The target is bacterial peptide deformylase 1.

Target sequence: MAIRNLRFNDDEILRKKCRVVDDINDRIKVLVEDMIETMYENNGVGLASPQVGILKRIFVVDAMDGAGSRVFINPEILEKSGEQTDEEGCLSLPGRHKPVKRANKIKIKALDVNGNEFVLDAEGFLARAIQHEYDHLEGVLFIDHEL

Starting minibinder sequence: SAEAERRRRARELIREAERMIRELERFIRELERIPPSPERDELLRMIREFVGFLKRKVREIRAGRLARVFFLFELESVFFWLRKMARELLRRNQ

Here is the predicted structure of the unmutated complex.
């Protein structure tokens, strides 16, 4: 496991769309482990691979809810419902906060590190964190959202 | 100096985390006094987990193990959400 360097602010990589992971090999597993460690070392609740310079459809989240870190490979948000508005920040945009409207509930499909598909129903802060990280895979930053 | 600035930032982070811990521990005591429910019990579990996490971070900062001392703004988002949920549940049980 290794800490990876964060990408910040106007780095062009943060605006690029991430590519589907075709093969969950040992390099992907190492990347995931590094992303989790990098997230925690930087006091984050989420991290997407562009934030560490990798354009793969991978993000990790720990909503500090006791479930530990969660890994999402090739995620697809299947359903959204409800709404919530709360302050967001981002490890790649230090010192920036703003209110962001998100769906209150989502249904998301993804692969785990073993290539097994799972479906998760998320609500509240977990749903917010997942939507935030999902946006990174599309080159969208939280500051792009109008209230 | 660079080291003096790092120490100043570390002390600030500890103060902010400890402020969050104190407020969340007050909410724990308030929530324990309302009638038990699955919603209350789950919120208590989440708050206790987060308080545990914050306390571990304070210990790491004091030990000097966080060389990348960033702002706690993502952790503040968790705190604000938990506070909102606690206030809402307590209000409904008045």

Every structure and effect on binding described here is computed rather than measured, and should be taken as a plausible guess.

What follows from swapping the binder's R to I at position 68, in a loop, and F to L at position 73, in helix 3? The pair is predicted to weaken binding, so the start remains the running best. A positive charge and an aromatic ring are lost, but neither design can be placed reliably on the target, so contacts cannot explain the result.

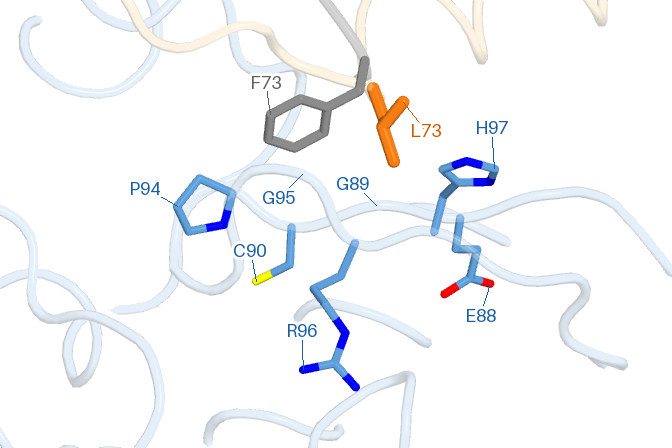
F to L at position 73, with the old side chain gray, the new one orange and target residues, including P94, G95 and H97, blue. In every panel, a dashed line is a polar contact in that particular model; the discussion ignores those that don't recur across predictions.

How does F to P at position 70, in the same loop, fare? Predicted binding is essentially unchanged, and the swap is not kept. Proline restricts the backbone, but the binder's placement stays uncertain with either residue.

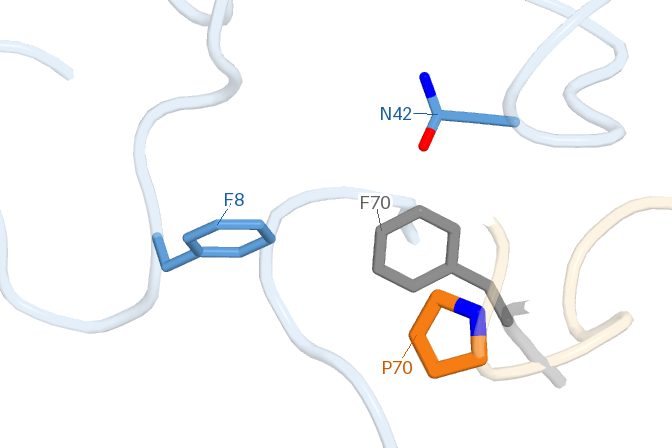
F to P at position 70, with target F8 and N42.

What about L to S at loop position 72 together with E to N at position 74, in helix 3? This mutant is a poorer predicted binder and is set aside. It gives up a hydrophobic side chain and a negative charge, with no dependable model of the complex to show which matters.

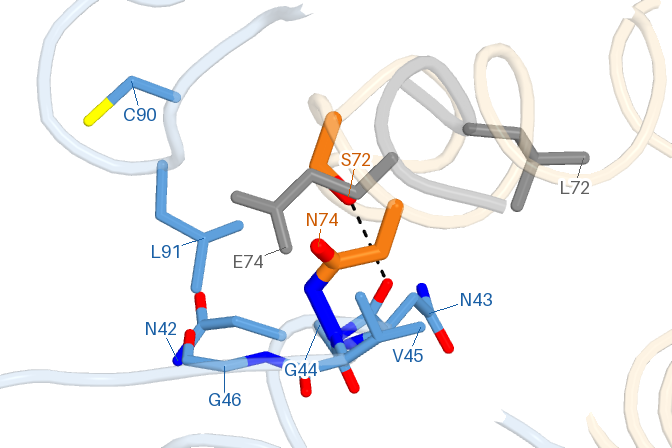
L to S at position 72 and E to N at position 74, with target N43, V45 and L91.

What does V to S at loop position 69 do? It is predicted to strengthen binding, and this mutant becomes the running best. The binder, previously hard to place, now settles into a defined position, where S69 rests against target N42 and its backbone hydrogen-bonds to target N43. A small polar residue may suit these asparagines better than a branched, hydrophobic valine.

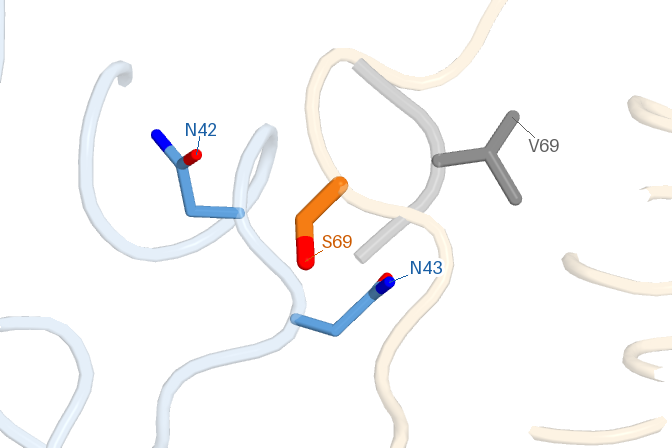
V to S at position 69, with target N42 and N43.

With S69 carried forward, what comes of L to P at loop position 66 plus E to S at position 74? Predicted binding is sharply reduced, and the binder's placement becomes uncertain again. In the running best, L66 has no consistent target contact, whereas E74 lies against target G44, V45, C90 and L91 and hydrogen-bonds to the backbone of V45 and L91. Serine is probably too short to reach that far, although proline may also distort the loop.

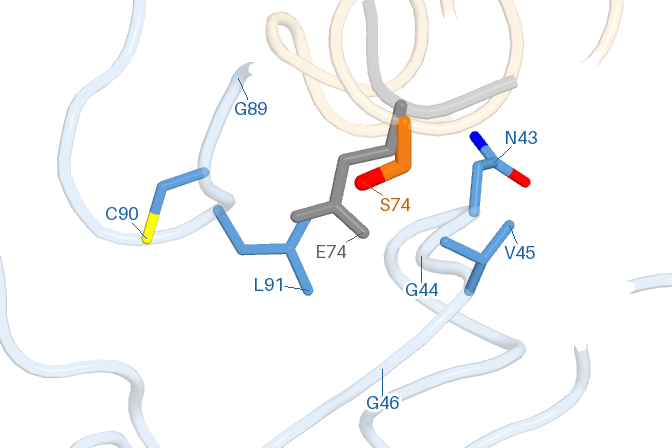
E to S at position 74, with target G44, V45, C90 and L91.

How does the running best respond to F to W at loop position 71 and V to T at position 78, in helix 3? The swaps are predicted to destabilize the complex greatly. F71 touches target P94 and bonds through its backbone to N43, while V78 sits against target M64 and F125. The mutant has no clear binding position. The larger ring may fit badly, or threonine's hydroxyl may be unwelcome on that hydrophobic patch.

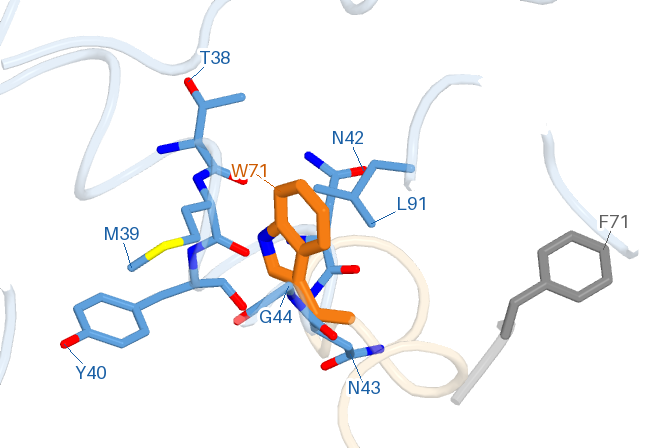
F to W at position 71, overlaid on the earlier design's pose, with target Y40, N42 and N43.

What is the effect of R to Y at position 68 combined with S to R at position 77, in helix 3? The combination is predicted to be strongly deleterious. Beforehand, R68 contacts target I3 and E41, and S77 touches target F125 and hydrogen-bonds to the backbone of E87. Afterwards, no reliable arrangement emerges. Arginine could be too bulky for serine's place, though the change at 68 may contribute.

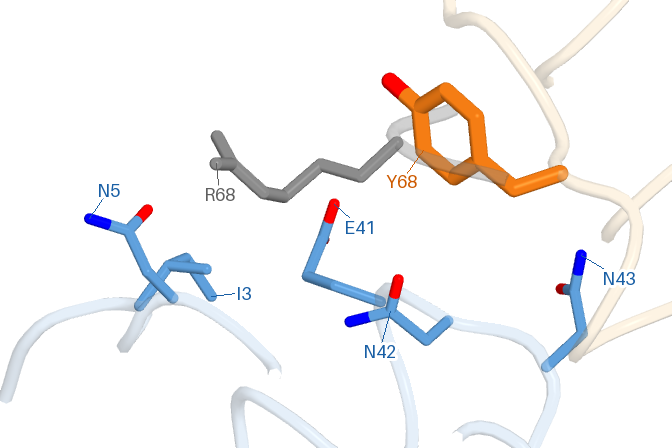
R to Y at position 68, overlaid on the earlier design's pose, with target I3, N5 and E41.

What happens with W to F at position 81, in helix 3? The result is a much poorer predicted binder that cannot be positioned with confidence. W81 lies against target G124 and F125. Since phenylalanine is also aromatic, this lone swap suggests that the site needs tryptophan's broader surface or its ring NH.

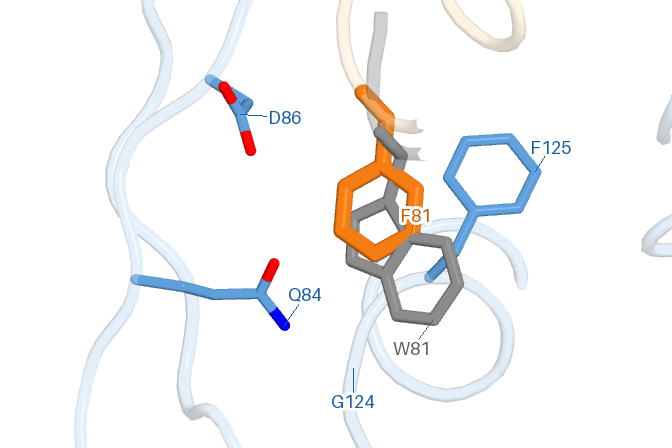
W to F at position 81, with target Q84, D86, G124 and F125.

And S to H at position 77, on its own? This is predicted to weaken binding severely, leaving the complex ill defined. Serine's hydroxyl bonds to the backbone of target E87, in a spot beside F125 where a ring may not fit. Crowding would also be consistent with the earlier mutant carrying arginine here.

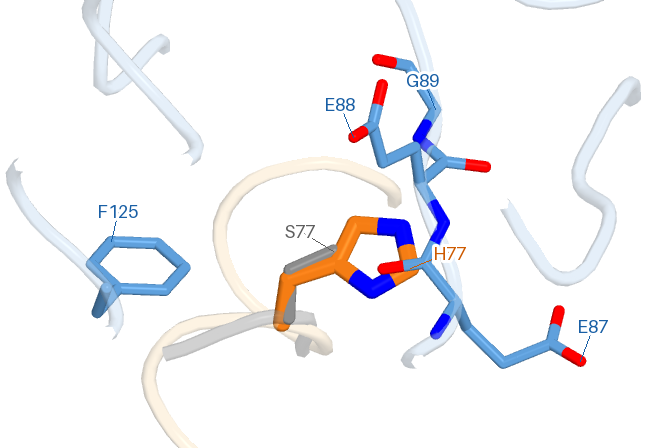
S to H at position 77, with target E87, G89 and F125.

Where do F to V at position 53, in helix 2, and R to H at position 68 lead? Predicted binding is reduced, and the binder sits differently on the target. F53 contacts target M64, but V53 meets E87 and H97 instead. H68 has no lasting contact to replace those of R68 with target I3 and E41. Either original residue might help hold the earlier orientation.

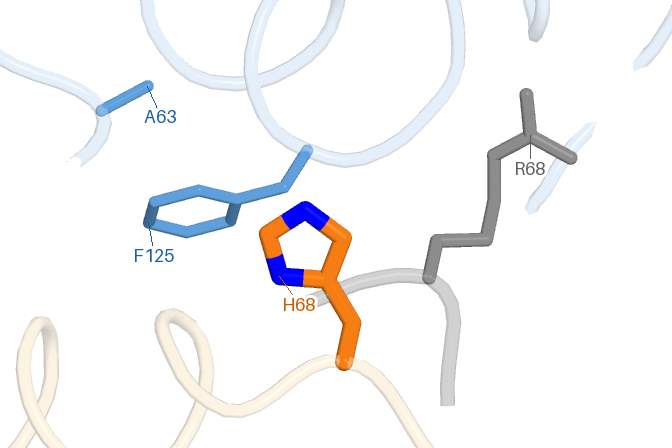
R to H at position 68, with the old binder overlaid on the new pose and target A63 and F125 drawn.

What if F to T at position 71 accompanies E to S at position 74? A large loss of binding is predicted, with no trustworthy placement. Threonine removes the ring that touches target P94, and serine removes the carboxylate that bonds to the backbone of target V45 and L91. Every mutant that shortens E74 fares worse, which suggests that it matters, but each also carries a second swap.

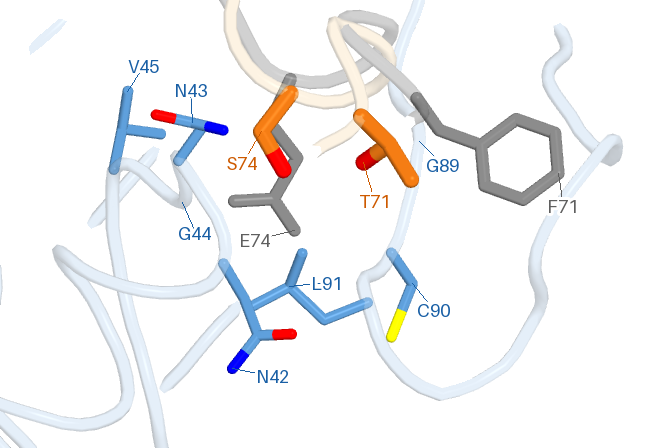
F to T at position 71 and E to S at position 74, with target N43, V45 and L91.

How does E to Q at position 49, in helix 2, compare with the running best? It is predicted to be about neutral and is not carried forward. Both side chains rest against target G66, so this contact seems not to depend on a negative charge.

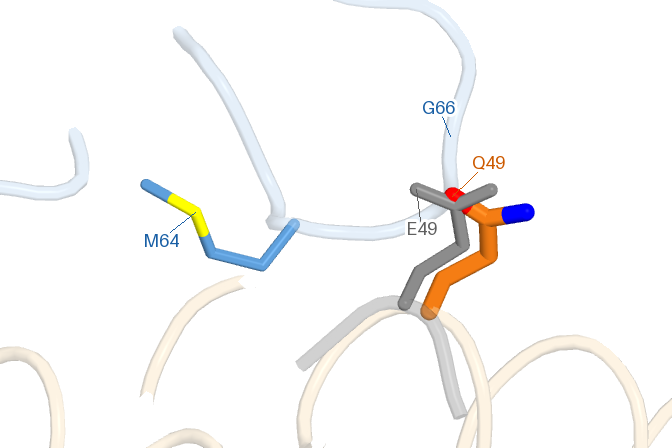
E to Q at position 49, with target M64 and G66.

What do R to E at position 68 and L to V at position 75, in helix 3, bring about? They are predicted to destabilize the complex markedly, and the binder no longer has a definite placement. In the running best, R68 touches target I3 and E41, and L75 rests on target N43 and M64. A glutamate at 68 may be repelled by E41, and the shorter valine may fall short of leucine's partners, so either swap could be responsible.

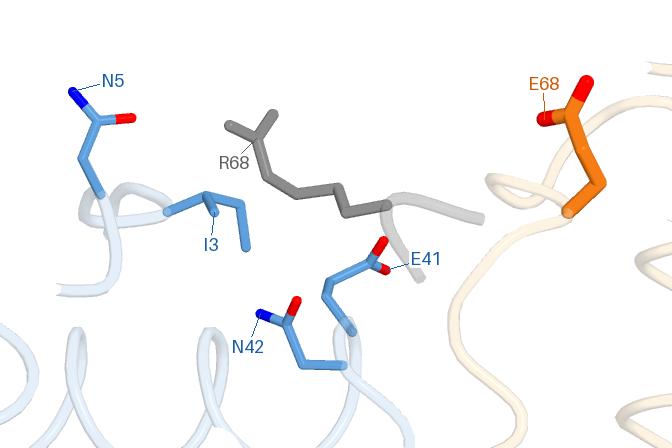
R to E at position 68, overlaid on the earlier design's pose, with target I3, N5, E41 and N42.

What results from E to Y at position 49 together with M to R at position 85, in helix 3? Predicted binding is greatly improved, making this the running best. Y49 keeps the contact with target G66 and adds M64. Where M85 has no regular partner, R85 forms a salt bridge with target D86. Binder W81 also gains contact with D86 and a hydrogen bond to target Q84, and the backbones of binder R68 and target E41 bond to each other. Both the added packing and the charge pairing plausibly help, but their shares cannot be separated.

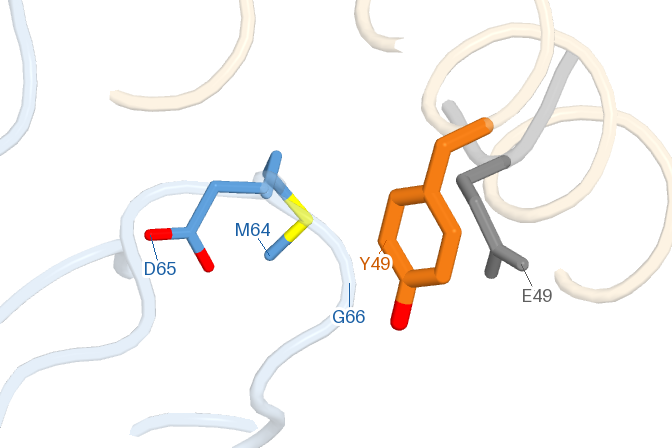
E to Y at position 49, with target M64, D65 and G66.

With Y49, S69 and R85 in place, how do F to Y at position 71 and F to D at position 73 turn out? This mutant is a better predicted binder and takes over as the running best. In the previous running best, F71 makes only a backbone hydrogen bond to target N43; Y71 keeps it and also lies against target P94 and G95. F73 touches target P94, G95 and H97, whereas D73 leaves P94, stays against the other two and hydrogen-bonds to H97 and the backbone of G95. Elsewhere, binder F53 gains contact with target Y40, and S77 bonds once more to the backbone of target E87. Binder R68 meets target N42 but loses its backbone bond with E41. The two swaps may complement each other, with tyrosine covering the proline while aspartate supplies polar bonds, though neither is tried alone.

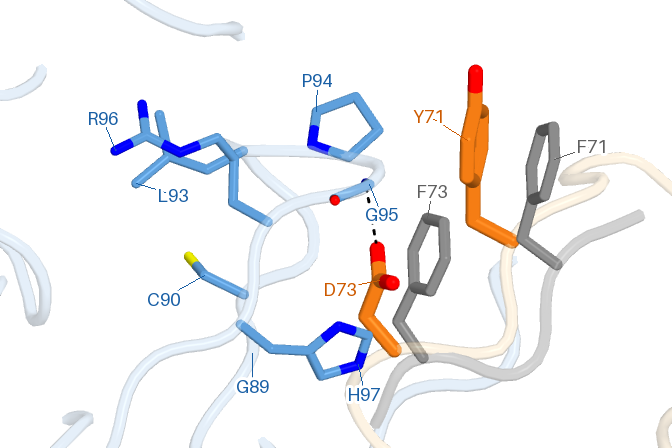
F to Y at position 71 and F to D at position 73, with target P94, G95 and H97.

That last mutant is the best overall and a far better predicted binder than the start. It carries E to Y at position 49, V to S at position 69, F to Y at position 71, F to D at position 73 and M to R at position 85, and its interface is modelled with confidence.

Final minibinder sequence: SAEAERRRRARELIREAERMIRELERFIRELERIPPSPERDELLRMIRYFVGFLKRKVREIRAGRLARSFYLDELESVFFWLRKRARELLRRNQ

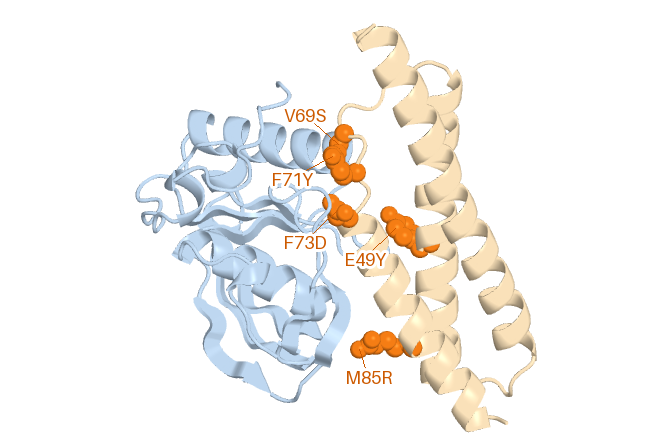
The whole final complex, with the target pale blue, the binder pale orange and the side chains that differ from the start as orange spheres.

For this target, the predictions favor an interface carried mainly by helix 3 of the binder. They favor a glutamate at 74, long enough to bond to the backbone of target V45, G46 and L91, and a small serine at 77, which bonds to the backbone of target E87 and G89. A tryptophan at 81 covers target G124 and F125 and bonds to Q84. The best design also has a hydrogen-bond acceptor at 73 for target G95 and H97, a hydrophobic residue at 78 against target M64 and F125, and positive charges at 84 and 85 for target D86.

In the preceding loop, the predictions favor arginine at 68 beside target E41, a small polar residue at 69 next to target N42 and N43, and tyrosine at 71 against target P94. In helix 2, they favor aromatic rings at 49 and 53 around target M64.

The clearest things to avoid, each isolated by a single swap, are valine at 69, histidine at 77 and phenylalanine at 81. Paired swaps argue, less directly, against shortening E74, replacing R68, putting arginine at 77, trimming the hydrophobic side chains at 53 and 75, or making position 78 polar.